Target, a FeoA family protein from Candidatus Colimorpha enterica: MTRKMSELKPGQSGRVTELHNTGDIRRRLLDLGFTPGSVVRCIGKSPLGDPTAFSVKGTVIAVRRADSEKITVAAEERKDNYR

Starting antibody Fv: VH: EVQLQQSGPELVKPGASVKMSCKASGYAFDFNRMHWNKQSHGKSLEWIGYILPIYEDTGYNHKFKGKATLTVDKSSSTAYMDVRTLTSEDSAVYYCGRQVNFYLKYWGQGTTLTVSS VL: DVLMTQTPLSLPVSLGDQASISCRSSQTVLFSDGNNYLEWYLQKPGQSPKLLIYKGSNRDSGVPDRFSGSGSGTDFTLKISRVEAEDLGVYYCFQSNQLPLTFGGGTKLEIK

Here is the predicted structure of the unmutated complex.
Amino acid sequence: MTRKMSELKPGQSGRVTELHNTGDIRRRLLDLGFTPGSVVRCIGKSPLGDPTAFSVKGTVIAVRRADSEKITVAAEERKDNYR
Amino acid sequence: EVQLQQSGPELVKPGASVKMSCKASGYAFDFNRMHWNKQSHGKSLEWIGYILPIYEDTGYNHKFKGKATLTVDKSSSTAYMDVRTLTSEDSAVYYCGRQVNFYLKYWGQGTTLTVSS
Amino acid sequence: DVLMTQTPLSLPVSLGDQASISCRSSQTVLFSDGNNYLEWYLQKPGQSPKLLIYKGSNRDSGVPDRFSGSGSGTDFTLKISRVEAEDLGVYYCFQSNQLPLTFGGGTKLEIK
Repeated sequence: MTRKMSELKPGQSGRVTELHNTGDIRRRLLDLGFTPGSVVRCIGKSPLGDPTAFSVKGTVIAVRRADSEKITVAAEERKDNYR
Repeated sequence: EVQLQQSGPELVKPGASVKMSCKASGYAFDFNRMHWNKQSHGKSLEWIGYILPIYEDTGYNHKFKGKATLTVDKSSSTAYMDVRTLTSEDSAVYYCGRQVNFYLKYWGQGTTLTVSS
Repeated sequence: DVLMTQTPLSLPVSLGDQASISCRSSQTVLFSDGNNYLEWYLQKPGQSPKLLIYKGSNRDSGVPDRFSGSGSGTDFTLKISRVEAEDLGVYYCFQSNQLPLTFGGGTKLEIK
């Protein structure tokens, strides 16, 4: 089952399946490791609000809803994550 | 490793403008906020504002709106701050700072601005 | 604006003493996610600030365990259990819960 990355709640993870982003932002997301098979984790919003922070390959980045909704993930059950 | 390299010291006359730079090394320049802070000699730090490079979103301290302008060049991973209509009150050390996971962790070495007639 | 008040302004100590620095905010820095968006920095002479504590009580990587942060909401304390020479400098608290982001006025830790 797939869902939008924007639908992940804080603490939830998903495995990237597709990116429907276009242009420069697509290239930059791919360069950061938003590639099929990569695991992303939703961190949440800071007090400064949107964009929402996500972790990928150990790096925390801020992605607007308009961009995160164009990334599809295979939903994963939360693993015990003692990092 | 994240490093922030700021441009060299500036000596300028009142009424001029100055543009200083902060070059970031390391990953995720585009998707993390870059902040700027001012420290007048012998005084505390003042937050100027931030820019989020991928979207070029800015947030300014109201005290610096119209005074400072934050921009980026994503291709060179460089943030810029333009300070206009300089007076002696603008003499300070200016720091760029990189936000990580909602807090300001990495700081540049500072750029000293001296406004003198 | 959130006013950040640090006390004392100057804190003379002998090496090996415990030091305690207070930071009070005029508005809460506790966010709805349960985190206090309050940081502590040390600025040594001639250097840029370095992060010590994030989110009120978490030590940054490489920060000695003699540094501890505590408090919640509006009242925060940084403690140094055994002051060493490398700890001397100016300590700043900083809130990132509301715009504009604001620093405290600083506390200078210096030798008696």

The prefixes H: and L: mark the binder's heavy and light chains, each numbered sequentially, and unprefixed residues belong to the target. The site comprised a helical face (I25, R28, L29, L32), strands that included T59 to V63, the nearby R64 and D67, and a loop carrying S46, P47, L48 and P51.

Nothing here was made or assayed, and all structures and outcomes were computed. Each mutant was built on the incumbent, the best design so far, and compared with it.

## Mutant 1

The first edit was D to A at position H:30, where the aspartate formed a salt bridge with R28. The resulting complex was predicted to be about as tight as the incumbent's, and the edit was set aside. Alanine still lay against R28, so the charge pair probably contributed little.

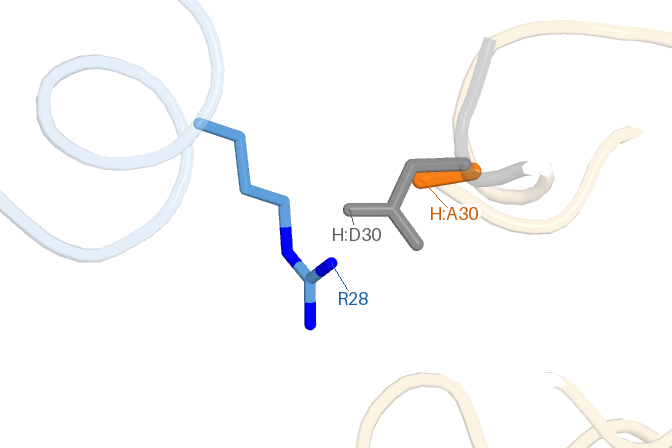
D to A at H:30 beside R28, with the old side chain gray, the new one orange and the target blue. Here and below, any dashes link polar atoms that lie close in one sampled model; the description keeps to bonds found in a majority of the models.

## Mutant 2

R to F at position H:33 was paired with F to H at position L:31. The arginine had rested on L48, and the phenylalanine on S46 and P47. Modelled binding improved, and this mutant became the incumbent.

H:F33 met P51 and A62, while L:H31 kept contact with P47 and hydrogen-bonded to its backbone. An aromatic ring plausibly suited that nonpolar patch better than a charge, but either edit could have supplied the gain.

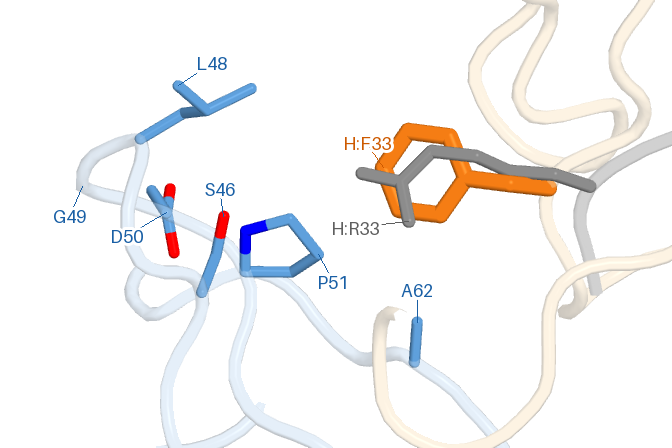
R to F at H:33, with L48, P51 and A62.

## Mutant 3

Q to H at position L:98 replaced a residue that only grazed L48. Predicted affinity matched the incumbent's, so glutamine stayed. Histidine was just as peripheral, which likely explained the indifference.

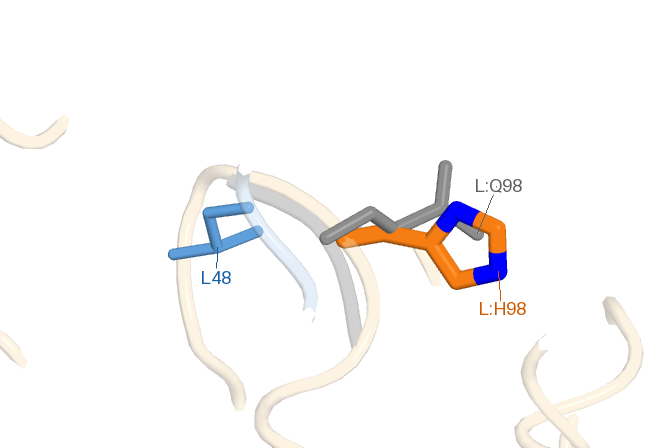
Q to H at L:98, near L48.

## Mutant 4

D to W at position H:30 and D to S at position H:57 changed the salt-bridge partners of R28 and R64, respectively. Together they disfavored binding in the model and were discarded.

Tryptophan lay against R28, and serine hydrogen-bonded to R64. Since alanine had been tolerated at H:30, the cost may have come from tryptophan's bulk or from losing the R64 salt bridge.

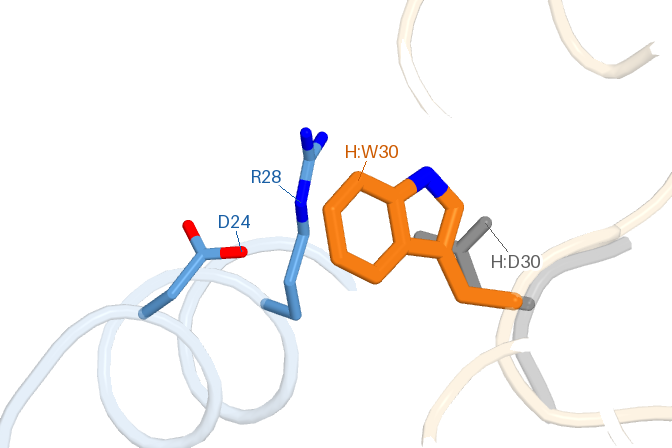
D to W at H:30, with D24 and R28.

## Mutant 5

N to A at position H:101 shortened a CDR-H3 side chain that leaned on I43. The complex was predicted to be tighter, and the mutant became the incumbent.

Alanine only brushed I43, A53 and V60, so added contact did not explain the gain. Removing a polar amide from nonpolar surroundings may have reduced the cost of shedding water.

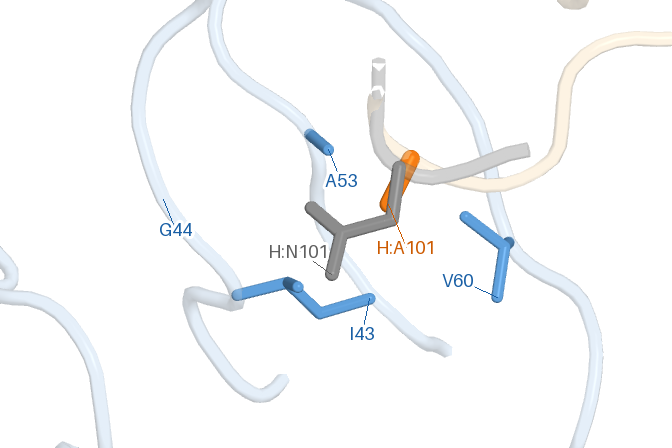
N to A at H:101, among I43, A53 and V60.

## Mutant 6

A to S at position H:28 added a hydroxyl to a residue that sat against L32. Computed binding deteriorated, and alanine was retained. Serine made only glancing contact with L32, T59 and I61, and its hydroxyl probably found no partner on this largely hydrophobic surface.

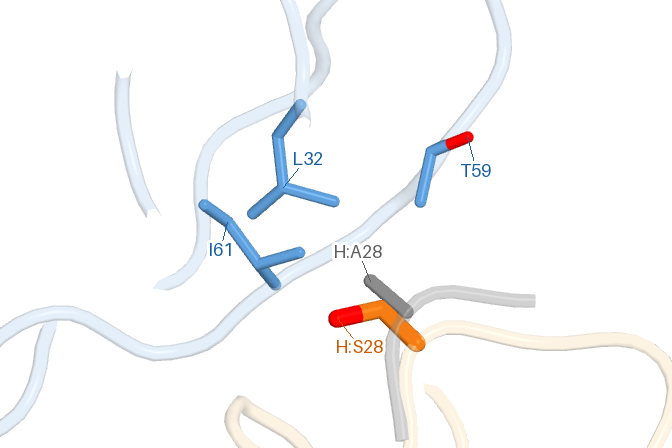
A to S at H:28, near L32, T59 and I61.

## Mutant 7

A to K at position H:28 came with D to S at position H:30, altering the contact with L32 and the salt bridge to R28. Predicted affinity fell far below the incumbent's, and both edits were dropped.

Lysine reached L32 and T59, serine hydrogen-bonded to R28, and L:H31 lost its bond to P47. The earlier single edits made lysine the likelier cause, as a long, charged group where even serine had been unfavorable.

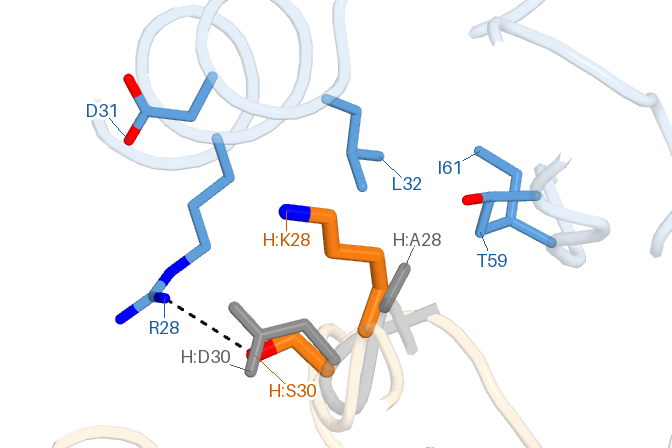
A to K at H:28 and D to S at H:30, with R28, L32 and T59.

## Mutant 8

Y to N at position H:55 accompanied D to E at position H:57. The tyrosine had lain against I25, R64 and D67, hydrogen-bonding to D67 and the R64 backbone, while the aspartate paired with R64. The edits strongly disfavored predicted binding and were rejected.

The mutant could not be placed reliably on the target, leaving its contacts unknown. Glutamate preserved the charge, so losing the ring seemed the likelier cause.

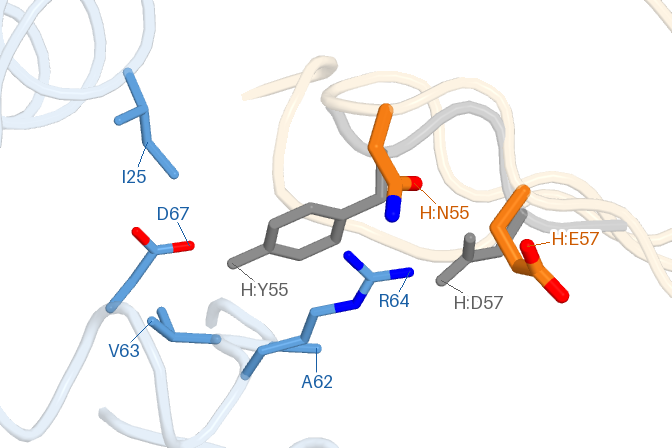
Y to N at H:55 and D to E at H:57, laid onto the earlier design's pose beside I25, R64 and D67.

## Mutant 9

I to T at position H:54 was combined with Y to K at position L:37. The isoleucine had touched I25 and R28, and the tyrosine P47. The modelled complex was looser, so the incumbent stood.

Threonine merely skimmed I25 and lysine K45, while H:F31 and H:Y55 also lost I25. Both edits traded nonpolar surface for polarity, and either might have been responsible.

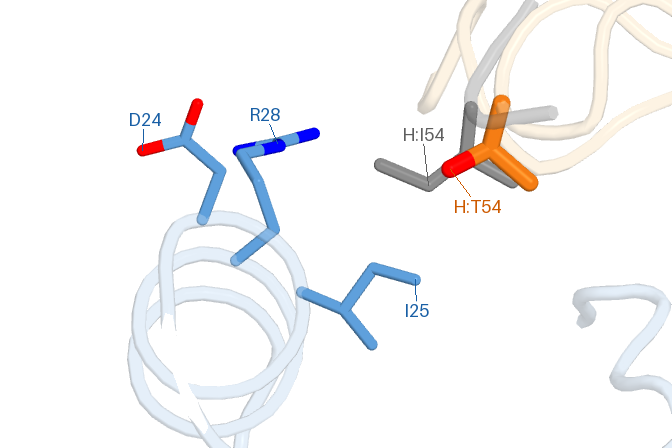
I to T at H:54, with D24, I25 and R28.

## Mutant 10

The next edits were F to S at position H:31 and I to L at position H:54. The phenylalanine had nestled among I25, R28, L29, L32 and I61, with a backbone hydrogen bond to A62, and the isoleucine adjoined I25 and R28. Predicted binding deteriorated sharply, and neither edit was kept.

Leucine preserved both contacts, but serine kept only the backbone bond. H:N32 also lost its hydrogen bond to the V60 backbone, and H:F33 left A62. The vacated hydrophobic pocket was the probable cause.

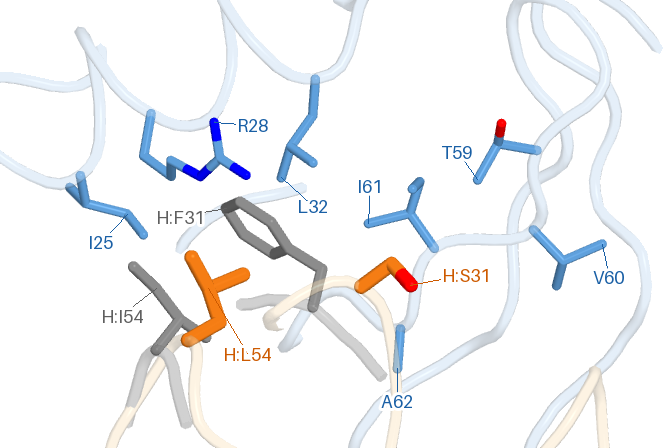
F to S at H:31 and I to L at H:54, with I25, R28, L32, I61 and A62.

## Mutant 11

E to D at position H:56 and Q to L at position H:99 changed two residues with no persistent target contact. Predicted affinity exceeded the incumbent's, and both edits were carried forward.

Neither new residue engaged the target steadily, but H:F31 gained V63, and H:F102 exchanged G44 for P51 and T52. One or both edits may have acted indirectly by adjusting the binding loops.

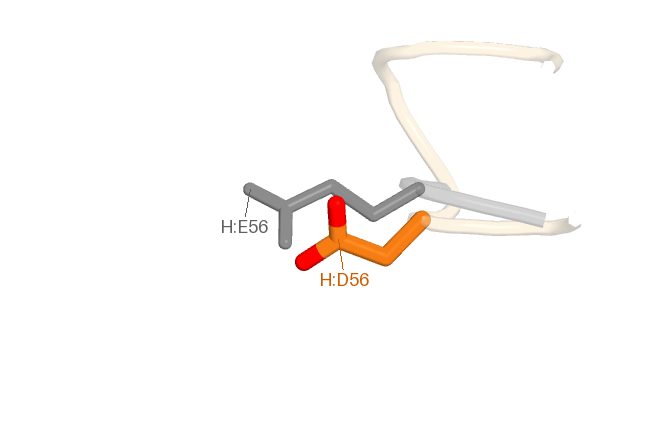
E to D at H:56, with no target residue close enough to draw.

## Mutant 12

F to I at position H:31 altered only the residue lodged between the helix and I61 and V63. It strongly disfavored modelled binding and was discarded.

Isoleucine retained just L32 and I61, and the backbone bonds to A62 and V60 disappeared. Hydrophobicity alone appeared insufficient, perhaps because a shorter, branched side chain could neither fill the pocket nor hold CDR-H1 against the strand.

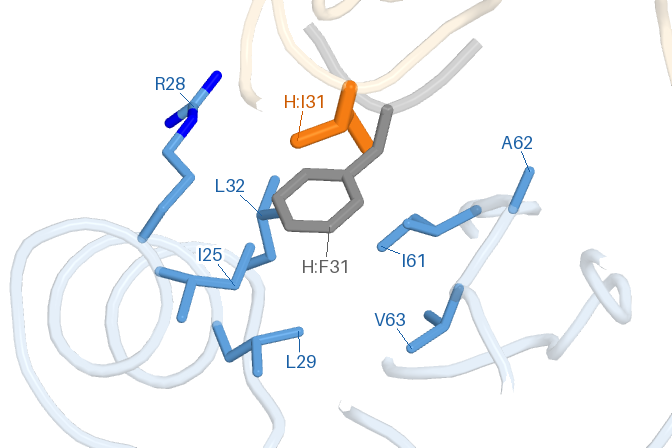
F to I at H:31, among I25, R28, L29, L32, I61 and V63.

## Mutant 13

F to E at position H:102 replaced a ring that covered K45, S46, P47, P51, T52 and A53. The complex was predicted to be looser, and phenylalanine stayed. Glutamate barely reached G44 and K45 and formed no salt bridge, suggesting that this surface rewarded broad packing more than charge.

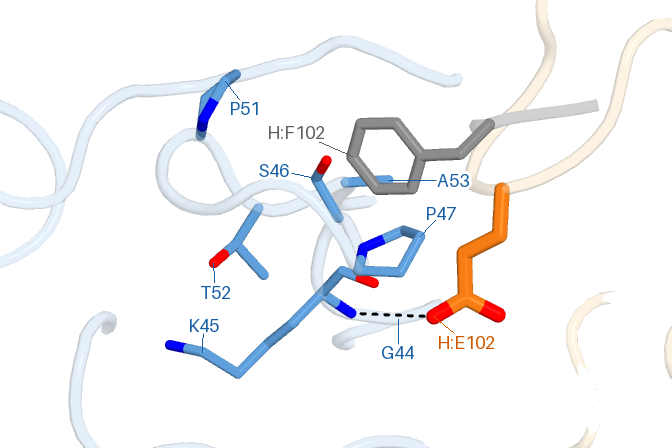
F to E at H:102, with G44, K45, P47, P51 and A53.

## Mutant 14

F to K at position H:31 and N to T at position H:32 changed the pocket residue and its neighbor, which hydrogen-bonded to the V60 backbone. Computed binding deteriorated greatly, leaving the incumbent in place.

Lysine touched L32 and I61, hydrogen-bonded to T59 and kept the A62 bond, but lost the rest of the pocket. Threonine lost the V60 bond. The missing ring could again have accounted for the result, although threonine's share was unknown.

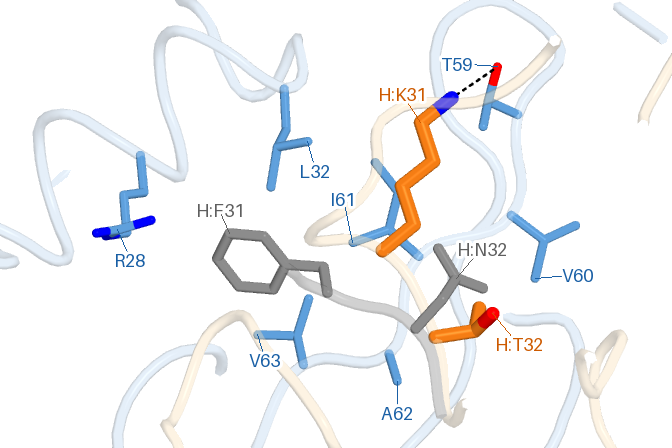
F to K at H:31 and N to T at H:32, with L32, T59, V60, I61 and A62.

## Mutant 15

Y to K at position H:55 came with L to I at position L:99. The tyrosine had spanned I25, R64 and D67, and the leucine had rested on L48. Predicted affinity trailed the incumbent's by a wide margin, and the mutant was rejected.

Isoleucine kept L48, whereas lysine exchanged all the tyrosine's contacts for a salt bridge with D67. That charge pair probably could not replace the combined packing and hydrogen bonding.

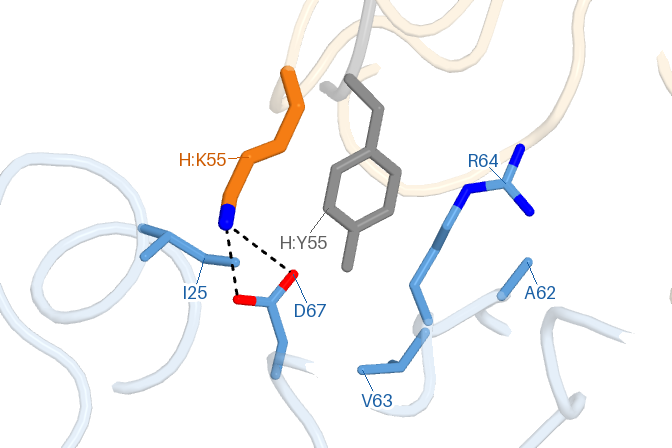
Y to K at H:55, with I25, R64 and D67.

## What the target favored

The best design was mutant 11, predicted to bind far better than the start. It carried H:F33, H:D56, H:L99, H:A101 and L:H31.

Final sequence: VH: EVQLQQSGPELVKPGASVKMSCKASGYAFDFNFMHWNKQSHGKSLEWIGYILPIYDDTGYNHKFKGKATLTVDKSSSTAYMDVRTLTSEDSAVYYCGRLVAFYLKYWGQGTTLTVSS VL: DVLMTQTPLSLPVSLGDQASISCRSSQTVLHSDGNNYLEWYLQKPGQSPKLLIYKGSNRDSGVPDRFSGSGSGTDFTLKISRVEAEDLGVYYCFQSNQLPLTFGGGTKLEIK

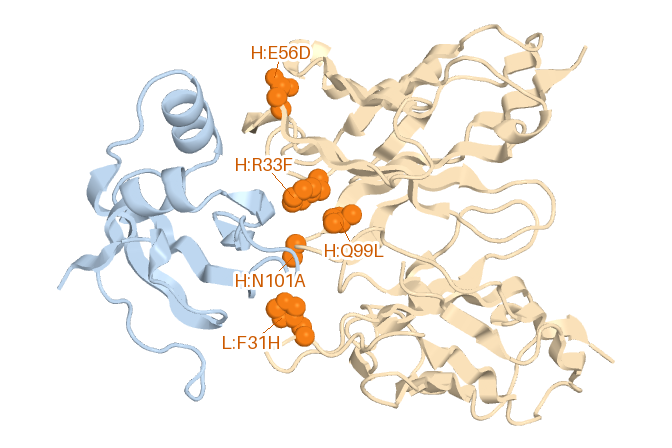
The final complex, with the target pale blue, the binder pale orange and the changed side chains as orange spheres.

The predictions favored aromatic side chains at three positions: phenylalanine at H:31 in the pocket between helix and strand, phenylalanine at H:102 across the K45 to A53 region, and, on evidence from paired edits only, tyrosine at H:55 beside R64 and D67. Alanine was preferred at H:28 and H:101, next to nonpolar surfaces.

H:F33 and L:H31 were favored as a pair, as were H:D56 and H:L99. H:N32, H:I54, H:D57 and L:Y37 made supporting contacts whose individual worth remained unresolved, while the charge at H:30 appeared dispensable. The predictions argued against shrinking the aromatic anchors or placing polar and charged groups on hydrophobic patches, even where a new hydrogen bond or salt bridge formed.